# Editing a nanobody against Cytophagales thymidylate synthase

The target is thymidylate synthase from Cytophagales, possibly just one domain of it.

Target sequence: MSSPENIKYQLSPRLVASDVAGETVILDYEAGKYFGLEGVGGFVWSLIQKKGPVSLADLCGEVMVEYDVDEGTCMDDLQALMTNLKENGLIEVSS

Starting nanobody, numbered sequentially rather than by an antibody scheme: EVQLVESGGGVVQPGGSLRLSCVASRIPIRINPIAWYRQTPGNQRDWLATIGALSFRLYADSVKGRFTVSRDNAKNTVYLQMNSLRPEDTALYYCRDLNTGYWGQGTLVTVSS

Predicted complex (target, then binder):
């Protein structure tokens, strides 16, 4: 049974993303939806974009360098974000 | 039990703005994705916007650029800022906790001249 912190994530193919006024805007043309990330969420998105596939542990380590947050809170929030992004087809688990 | 209470609805002229509130009880809104829906008589509830962890936001094309969802964790409250309102935005607006499936009772928005 693998640890959740070691699961690796990468961006889904065919998404269009851009930075508009400090917000990452992601468009899913087929679903007719658009998505926004800012602050910590936007930072995490950029990390996945640059370094994917990446683990939750690696993401948390990077977040704690830039933001004043304890490890427990960081891991909980990132796990929830990954779940949100995965359920909406924005990221995939890397095999 | 999960409880969600919407407020902030009212009567506004076309082009106007309203901010709706969704106050949560016994729901961890920092983590749970909270969504806004609206319903007109005789129709299904239409999804409008969702706010999730770390303020991940998503919106339906129908409200793109006009509606913004936000959250104040200290008040355990989610907001829907509605700008440039049109008569077709007249509806009963609901918030919903997407993890539990519970709904609020709704707040009425009427846009008329």
């Amino acid at each position: 049974m693998s640890s959740p912190e070691n699961i690796k994530y990468q961006l889904s193919p065919r998404l269009v993303a851009s930075d508009v006024a400090g917000e990452t805007v992601i468009l899913d043309y087929e679903a007719g939806k658009y998505f926004g990330l800012e602050g910590v969420g936007g930072f995490v998105w950029s990390l996945i974009q640059k370094k994917g596939p990446v683990s939750l542990a690696d993401l948390c380590g990077e977040v704690m360098v830039e933001y004043d947050v304890d490890e427990g809170t960081c891991m909980d929030d990132l796990q929830a974000l990954m779940t949100n992004l995965k359920e909406n087809g924005l990221i995939e688990v890397s095999s | 039990e999960v409880q969600l209470v919407e407020s902030g609805g009212g009567v506004v002229q076309p082009g106007g703005s309203l901010r709706l509130s969704c106050v949560a009880s016994r729901i961890p809104i920092r983590i749970n994705p909270i969504a806004w829906y609206r319903q007109t008589p005789g129709n299904q509830r239409d999804w409008l916007a969702t706010i999730g962890a770390l303020s991940f936001r998503l919106y339906a094309d129908s409200v793109k650029g006009r509606f913004t969802v936000s959250r104040d964790n200290a008040k355990n409250t989610v907001y829907l800022q509605m700008n440039s309102l049109r008569p077709e935005d007249t509806a009963l607006y609901y918030c919903r906790d997407l993890n539990t499936g519970y709904w609020g009772q709704g707040t009425l928005v009427t846009v008329s001249s």

All structures and outcomes here are computed predictions, and real binding may differ.

## CDR2 at positions 56 and 59

Problem: What happens when the binder takes F56G and Y59D together in CDR2?

Solution: The pair is predicted to destabilize the complex severely. In the parent sequence, Phe56 nestles among the target's Phe35, Leu37, Leu81, Asn84, Leu85 and Leu90, while Tyr59 lies against the target's Tyr34 and pairs backbones with it. The variant cannot be placed reliably. Glycine would leave a largely hydrophobic pocket empty, though either edit could contribute.

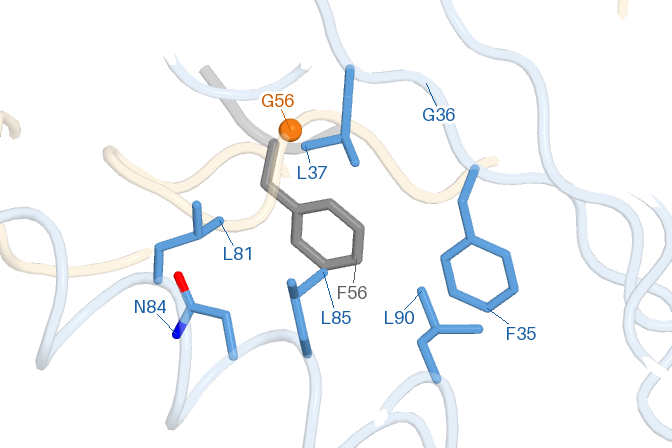
F56G laid onto the parent's pose, with the old side chain in gray, the new in orange, and target residues including Phe35, Leu37 and Leu81 in blue. Each close-up shows one of several predicted models, with close polar atoms joined by dashes; a bond that most other predictions lack is treated as absent in the text.

Problem: How does Y59R fare on its own?

Solution: Predicted binding is about the same, and the parent sequence stays. The binder adopts a different pose. In place of the Tyr34 contacts, its Arg59 forms salt bridges with the target's Glu23 and Glu38 and a backbone hydrogen bond with Gly36. The new interactions seem only to compensate for the old ones.

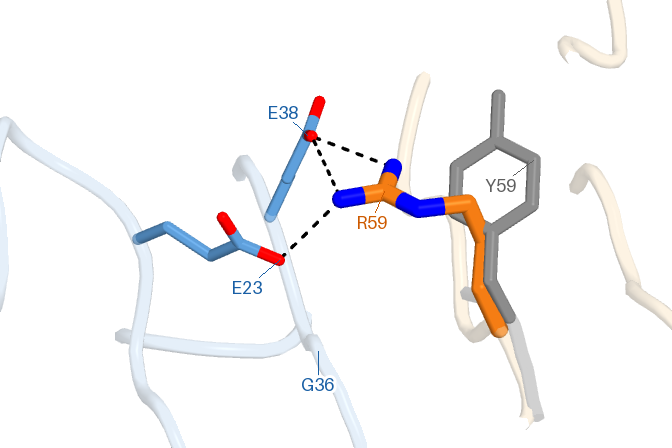
Y59R near the target's Glu23, Gly36 and Glu38, with the parent laid onto the variant's pose.

Problem: What about I31S in CDR1 combined with F56I?

Solution: This variant is expected to be a weaker binder, and its position on the target is uncertain. The parent's Ile31 rests on the target's Ala80, where serine offers less nonpolar surface. Isoleucine at 56 remains hydrophobic, but its branched shape may fill the pocket less well than a ring.

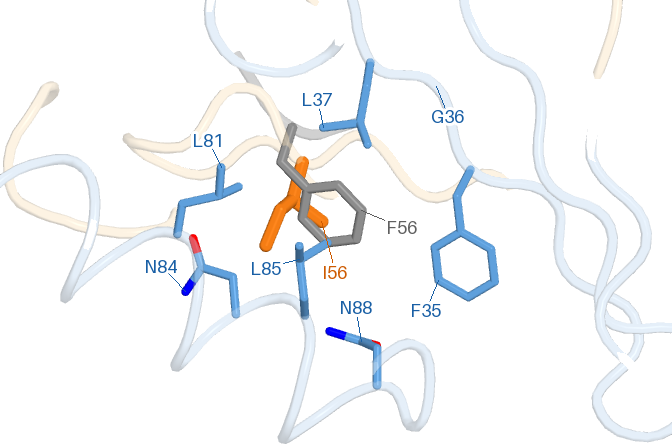
F56I laid onto the parent's pose, near the target's Phe35, Leu37 and Leu81.

Problem: What does F56Q do by itself?

Solution: It is predicted to impair binding greatly, leaving no dependable pose. This single edit shows how much rests on the binder's Phe56. The likely reason is that a polar amide is a poor substitute for an aromatic ring among the target's leucines.

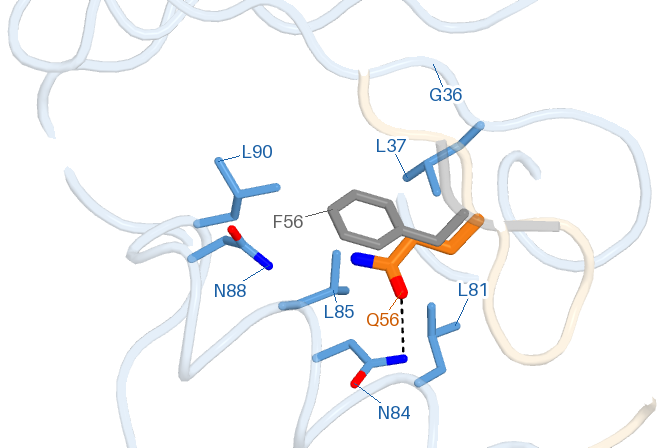
F56Q with the target's Leu37, Leu81, Asn84 and Leu85.

Problem: Does Y59F make a difference?

Solution: The predicted stability of the complex is essentially unchanged, and the edit is not kept. Like tyrosine, the binder's Phe59 leans on the target's Tyr34 and keeps the backbone hydrogen bond. The hydroxyl therefore appears dispensable.

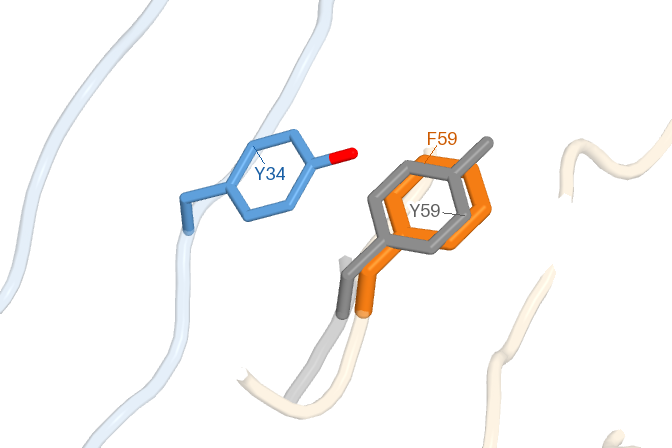
Y59F beside the target's Tyr34.

## Along CDR2 and its neighbouring loops

Problem: What if leucine and phenylalanine trade places through L54F and F56L?

Solution: A much weaker binder is expected, with no trustworthy placement. The parent's Leu54 fits against Val40, Asp77 and Leu81 on the target's helices. A ring could crowd that site while leucine underfills the pocket at 56. The composition is unchanged, which suggests that shape matters beyond hydrophobicity.

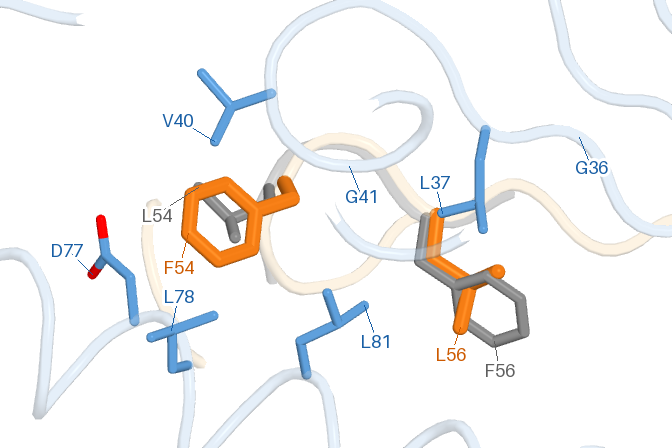
L54F and F56L with the target's Leu37, Val40, Asp77 and Leu81.

Problem: How does the binder respond to P33I in CDR1 plus L58N in CDR2?

Solution: Together they are predicted to destabilize the complex sharply, and the pose becomes unreliable. In the parent sequence, Pro33 only grazes the target's Asn84, and Leu58 sits against the target's Phe35. Losing proline may loosen CDR1, and asparagine is a polar partner for a phenyl ring, but the two effects cannot be separated.

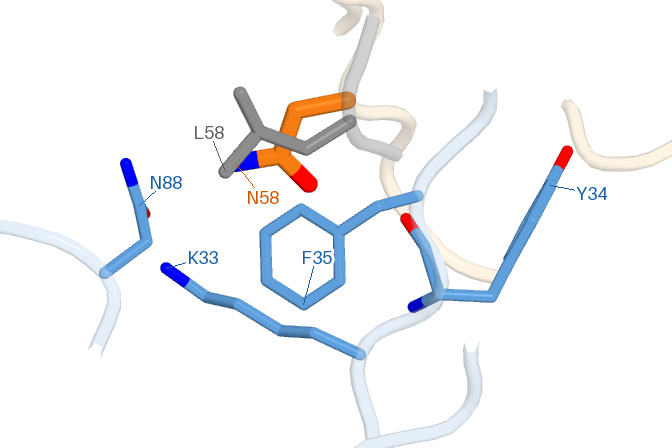
L58N near the target's Lys33, Tyr34 and Phe35.

Problem: What comes of pairing L54F with R57Y?

Solution: The combination is predicted to impair binding, again without a settled pose. The parent's Arg57 makes a backbone hydrogen bond with the target's Gly36 and a salt bridge with Glu38. Tyrosine cannot supply that charge, and a ring may be too bulky for the helical site that holds the binder's Leu54.

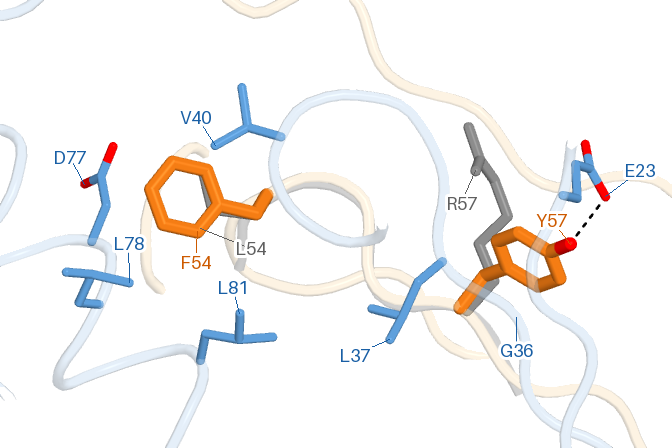
L54F and R57Y with the target's Glu23, Gly36, Val40 and Leu81.

Problem: What is the effect of L58A together with N99D in CDR3?

Solution: They are predicted to stabilize the complex substantially, and this variant becomes the parent sequence. The binder's Ala58 still meets the target's Phe35, and its framework Gly65 gains a backbone hydrogen bond to the target's Tyr34. Perhaps the smaller side chain lets the binder settle closer to that strand. Position 99 has no consistent target contact before or after, but an indirect effect is possible, so neither edit earns sole credit.

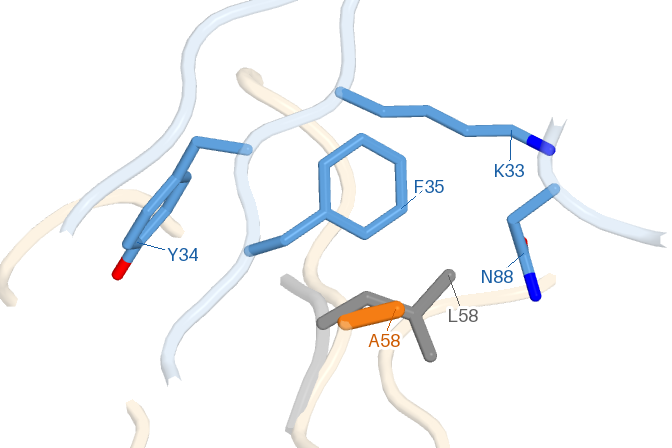
L58A near the target's Lys33, Tyr34 and Phe35.

## The side facing the target's helices

Problem: With Ala58 and Asp99 in place, what does L54N do?

Solution: The edit is predicted to impair binding severely. The binder's Asn54 still touches the target's Val40 and forms a hydrogen bond to the Asp77 backbone, but loses Leu81. Nearby, the binder's Ala53 loses its hydrogen bond to the target's Asn84, and Phe56 also parts from Leu81. The new polar contact apparently cannot replace hydrophobic packing that supports the whole loop.

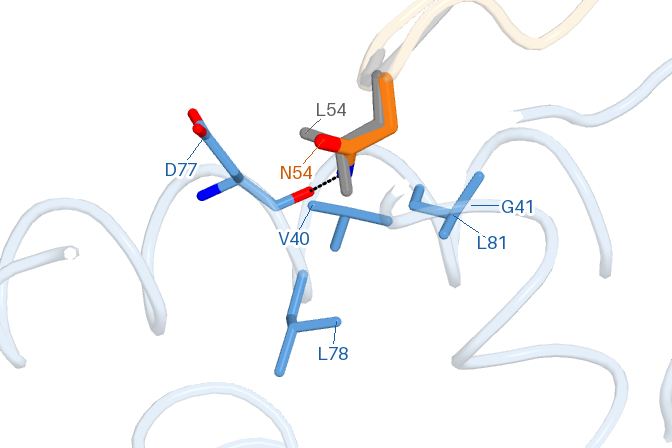
L54N with the target's Val40, Asp77 and Leu81.

Problem: How do the larger side chains of I31R and F56W perform?

Solution: The result is expected to be a weaker binder. Its Arg31 keeps the target's Ala80, reaches Asp76 and forms a salt bridge with Asp77. Trp56 adds a hydrogen bond to the target's Asn84 but gives up Leu85, Leu90 and Asn88, all touched by Phe56 in the current parent. The binder's Gly65 also loses its bond to Tyr34. Tryptophan may be too large to seat fully, although it is not tested alone.

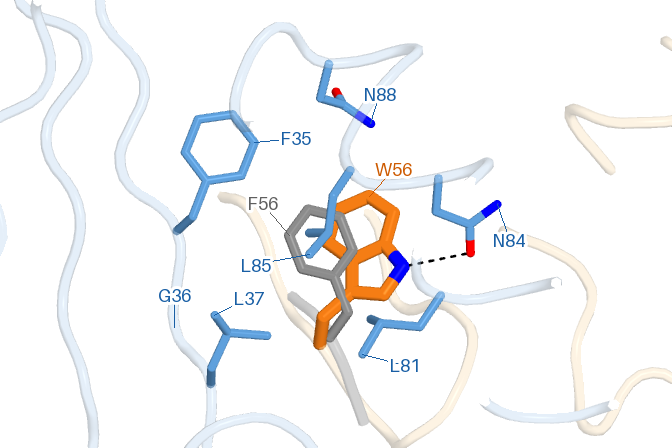
F56W with the target's Phe35, Leu81, Asn84 and Leu85.

Problem: What about the conservative pair L54I and A58S?

Solution: These edits are predicted to destabilize the complex. The binder's Ile54 keeps the target's Val40, Asp77 and Leu81, and Ser58 keeps Phe35, while Ile31 slips away from the target's Ala80. The contacts explain little here, though altered branching or added polarity could worsen the fit.

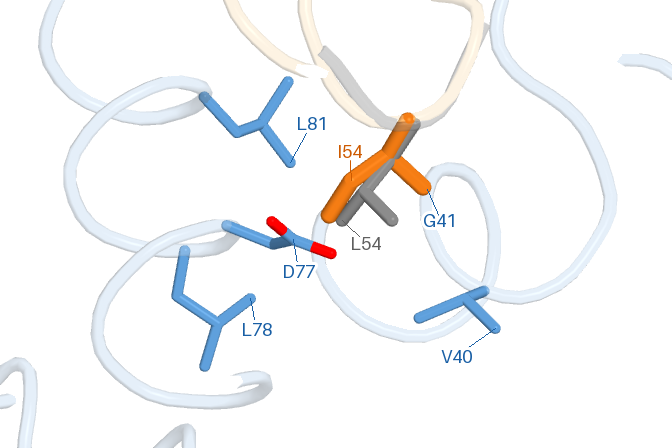
L54I with the target's Val40, Asp77 and Leu81.

Problem: What happens when G52N accompanies A58L?

Solution: Predicted binding is greatly impaired, and no convincing pose emerges. The parent's Gly52 only brushes the target's Asn84, and Ala58 contacts the target's Phe35. Restoring leucine may undo part of the earlier gain. However, the starting design holds a pose with Leu58, so Asn52 may also contribute.

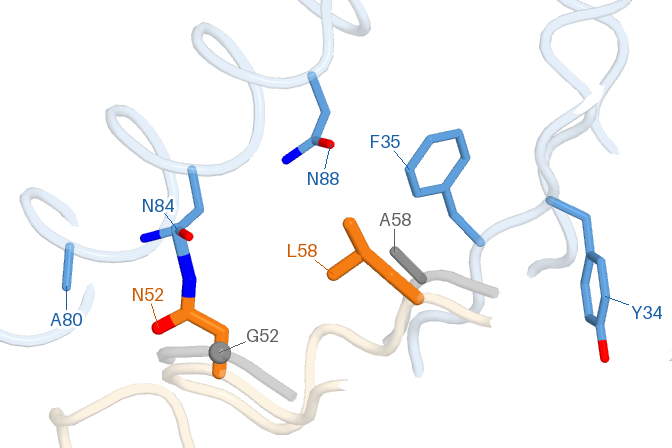
G52N and A58L with the target's Phe35, Asn84 and Asn88.

## CDR2 between strand and helix

Problem: How does F56L behave without a second edit?

Solution: A weaker binder is expected. Its Leu56 retains the target's Phe35, Leu37, Asn84 and Leu85 but no longer reaches Leu81, Asn88 or Leu90. Leucine has suitable chemistry for this pocket, yet seems too small to span it.

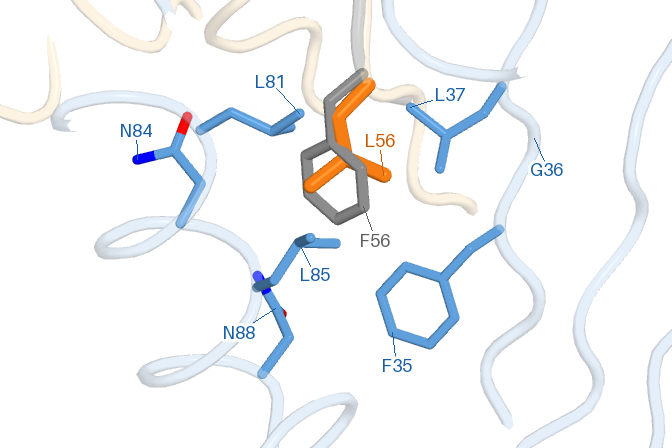
F56L with the target's Phe35, Leu37, Leu81 and Leu85.

Problem: What do F56Q and Y59F do to the current parent sequence?

Solution: The complex is predicted to be strongly destabilized. The binder's Phe59 preserves the contacts with the target's Tyr34, whereas Gln56 keeps only Leu37, Leu81 and Leu85. The binder's Ala53 also loses its hydrogen bond to the target's Asn84. Since Y59F alone is neutral in the starting design and F56Q alone is very costly, glutamine is the probable cause.

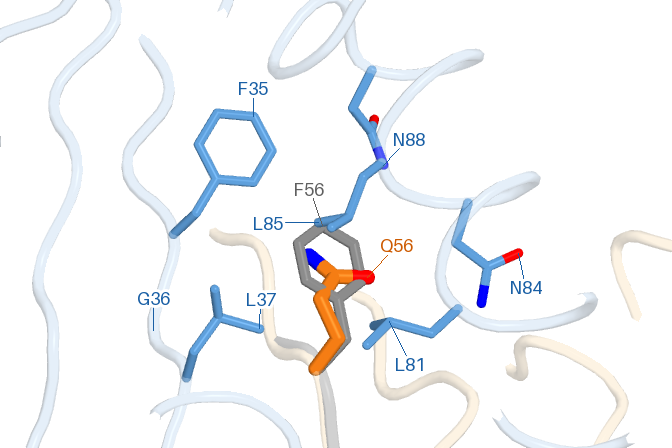
F56Q with the target's Phe35, Leu37, Leu81 and Leu85.

Problem: What does G52M do?

Solution: It is predicted to improve binding, and it joins the parent sequence. Where glycine hardly reaches the target's Asn84, the binder's Met52 lies against it. A long, flexible side chain plausibly fills spare room beside the helix, covering more surface without needing a hydrogen bond partner.

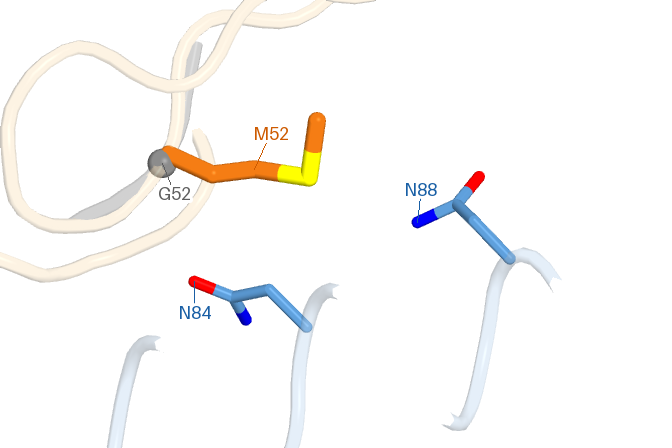
G52M beside the target's Asn84 and Asn88.

Problem: With Met52 in place, how do F56L and R57K fare?

Solution: This variant is expected to be a weaker binder, so the parent sequence stands. Its Leu56 misses the target's Asn88 and Leu90. Lys57 keeps the backbone bond with the target's Gly36 but, despite its positive charge, loses the Glu38 salt bridge. The bond from the binder's Gly65 to Tyr34 also disappears. F56L is unfavorable alone in the previous parent, so lysine's share is unclear.

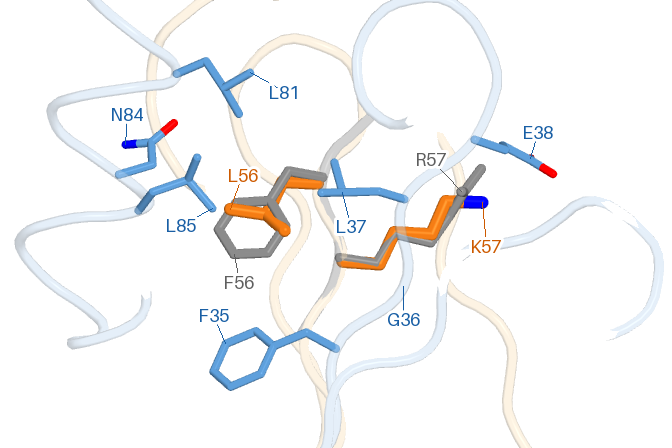
F56L and R57K with the target's Phe35, Gly36, Glu38 and Leu81.

## What this target wants from a binder

The best design carries G52M, L58A and N99D and is expected to be a much stronger binder than the starting nanobody.

Final sequence: EVQLVESGGGVVQPGGSLRLSCVASRIPIRINPIAWYRQTPGNQRDWLATIMALSFRAYADSVKGRFTVSRDNAKNTVYLQMNSLRPEDTALYYCRDLDTGYWGQGTLVTVSS

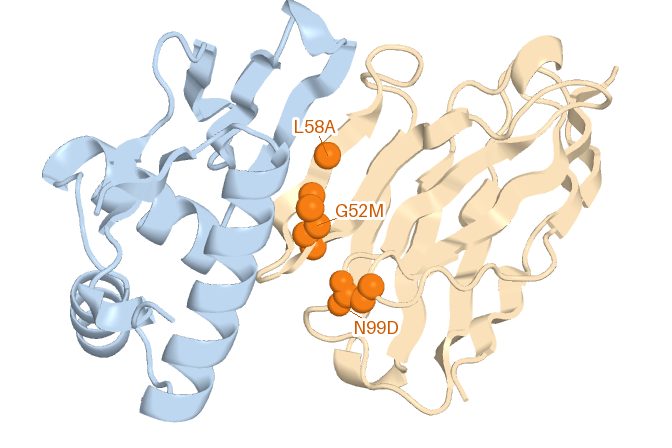
The final complex, with the target in pale blue, the binder in pale orange and the side chains that differ from the start as orange spheres.

The predictions favor an interface carried by CDR2. Its anchor is Phe56, in the pocket lined by the target's Phe35, Leu37, Leu81, Leu85 and Leu90. Every variant replacing it does worse, whether the substitute is smaller, larger or polar. Leucine is preferred at binder position 54, against the target's Val40 and Leu81, and methionine beats glycine at 52, beside the target's Asn84.

Along the target's strand, the predictions favor keeping the backbone bonds to Gly32, Tyr34 and Gly36. On the binder, Arg57 supplies a salt bridge to the target's Glu38, and small, nonpolar Ala58 suits the spot by Phe35, though its benefit is only seen together with Asp99. Position 59 is more forgiving, accepting tyrosine, phenylalanine or, in another pose, arginine.

Above all, the predictions argue against polar side chains at 54 and 56, and against giving up a close hydrophobic fit for an extra hydrogen bond or salt bridge.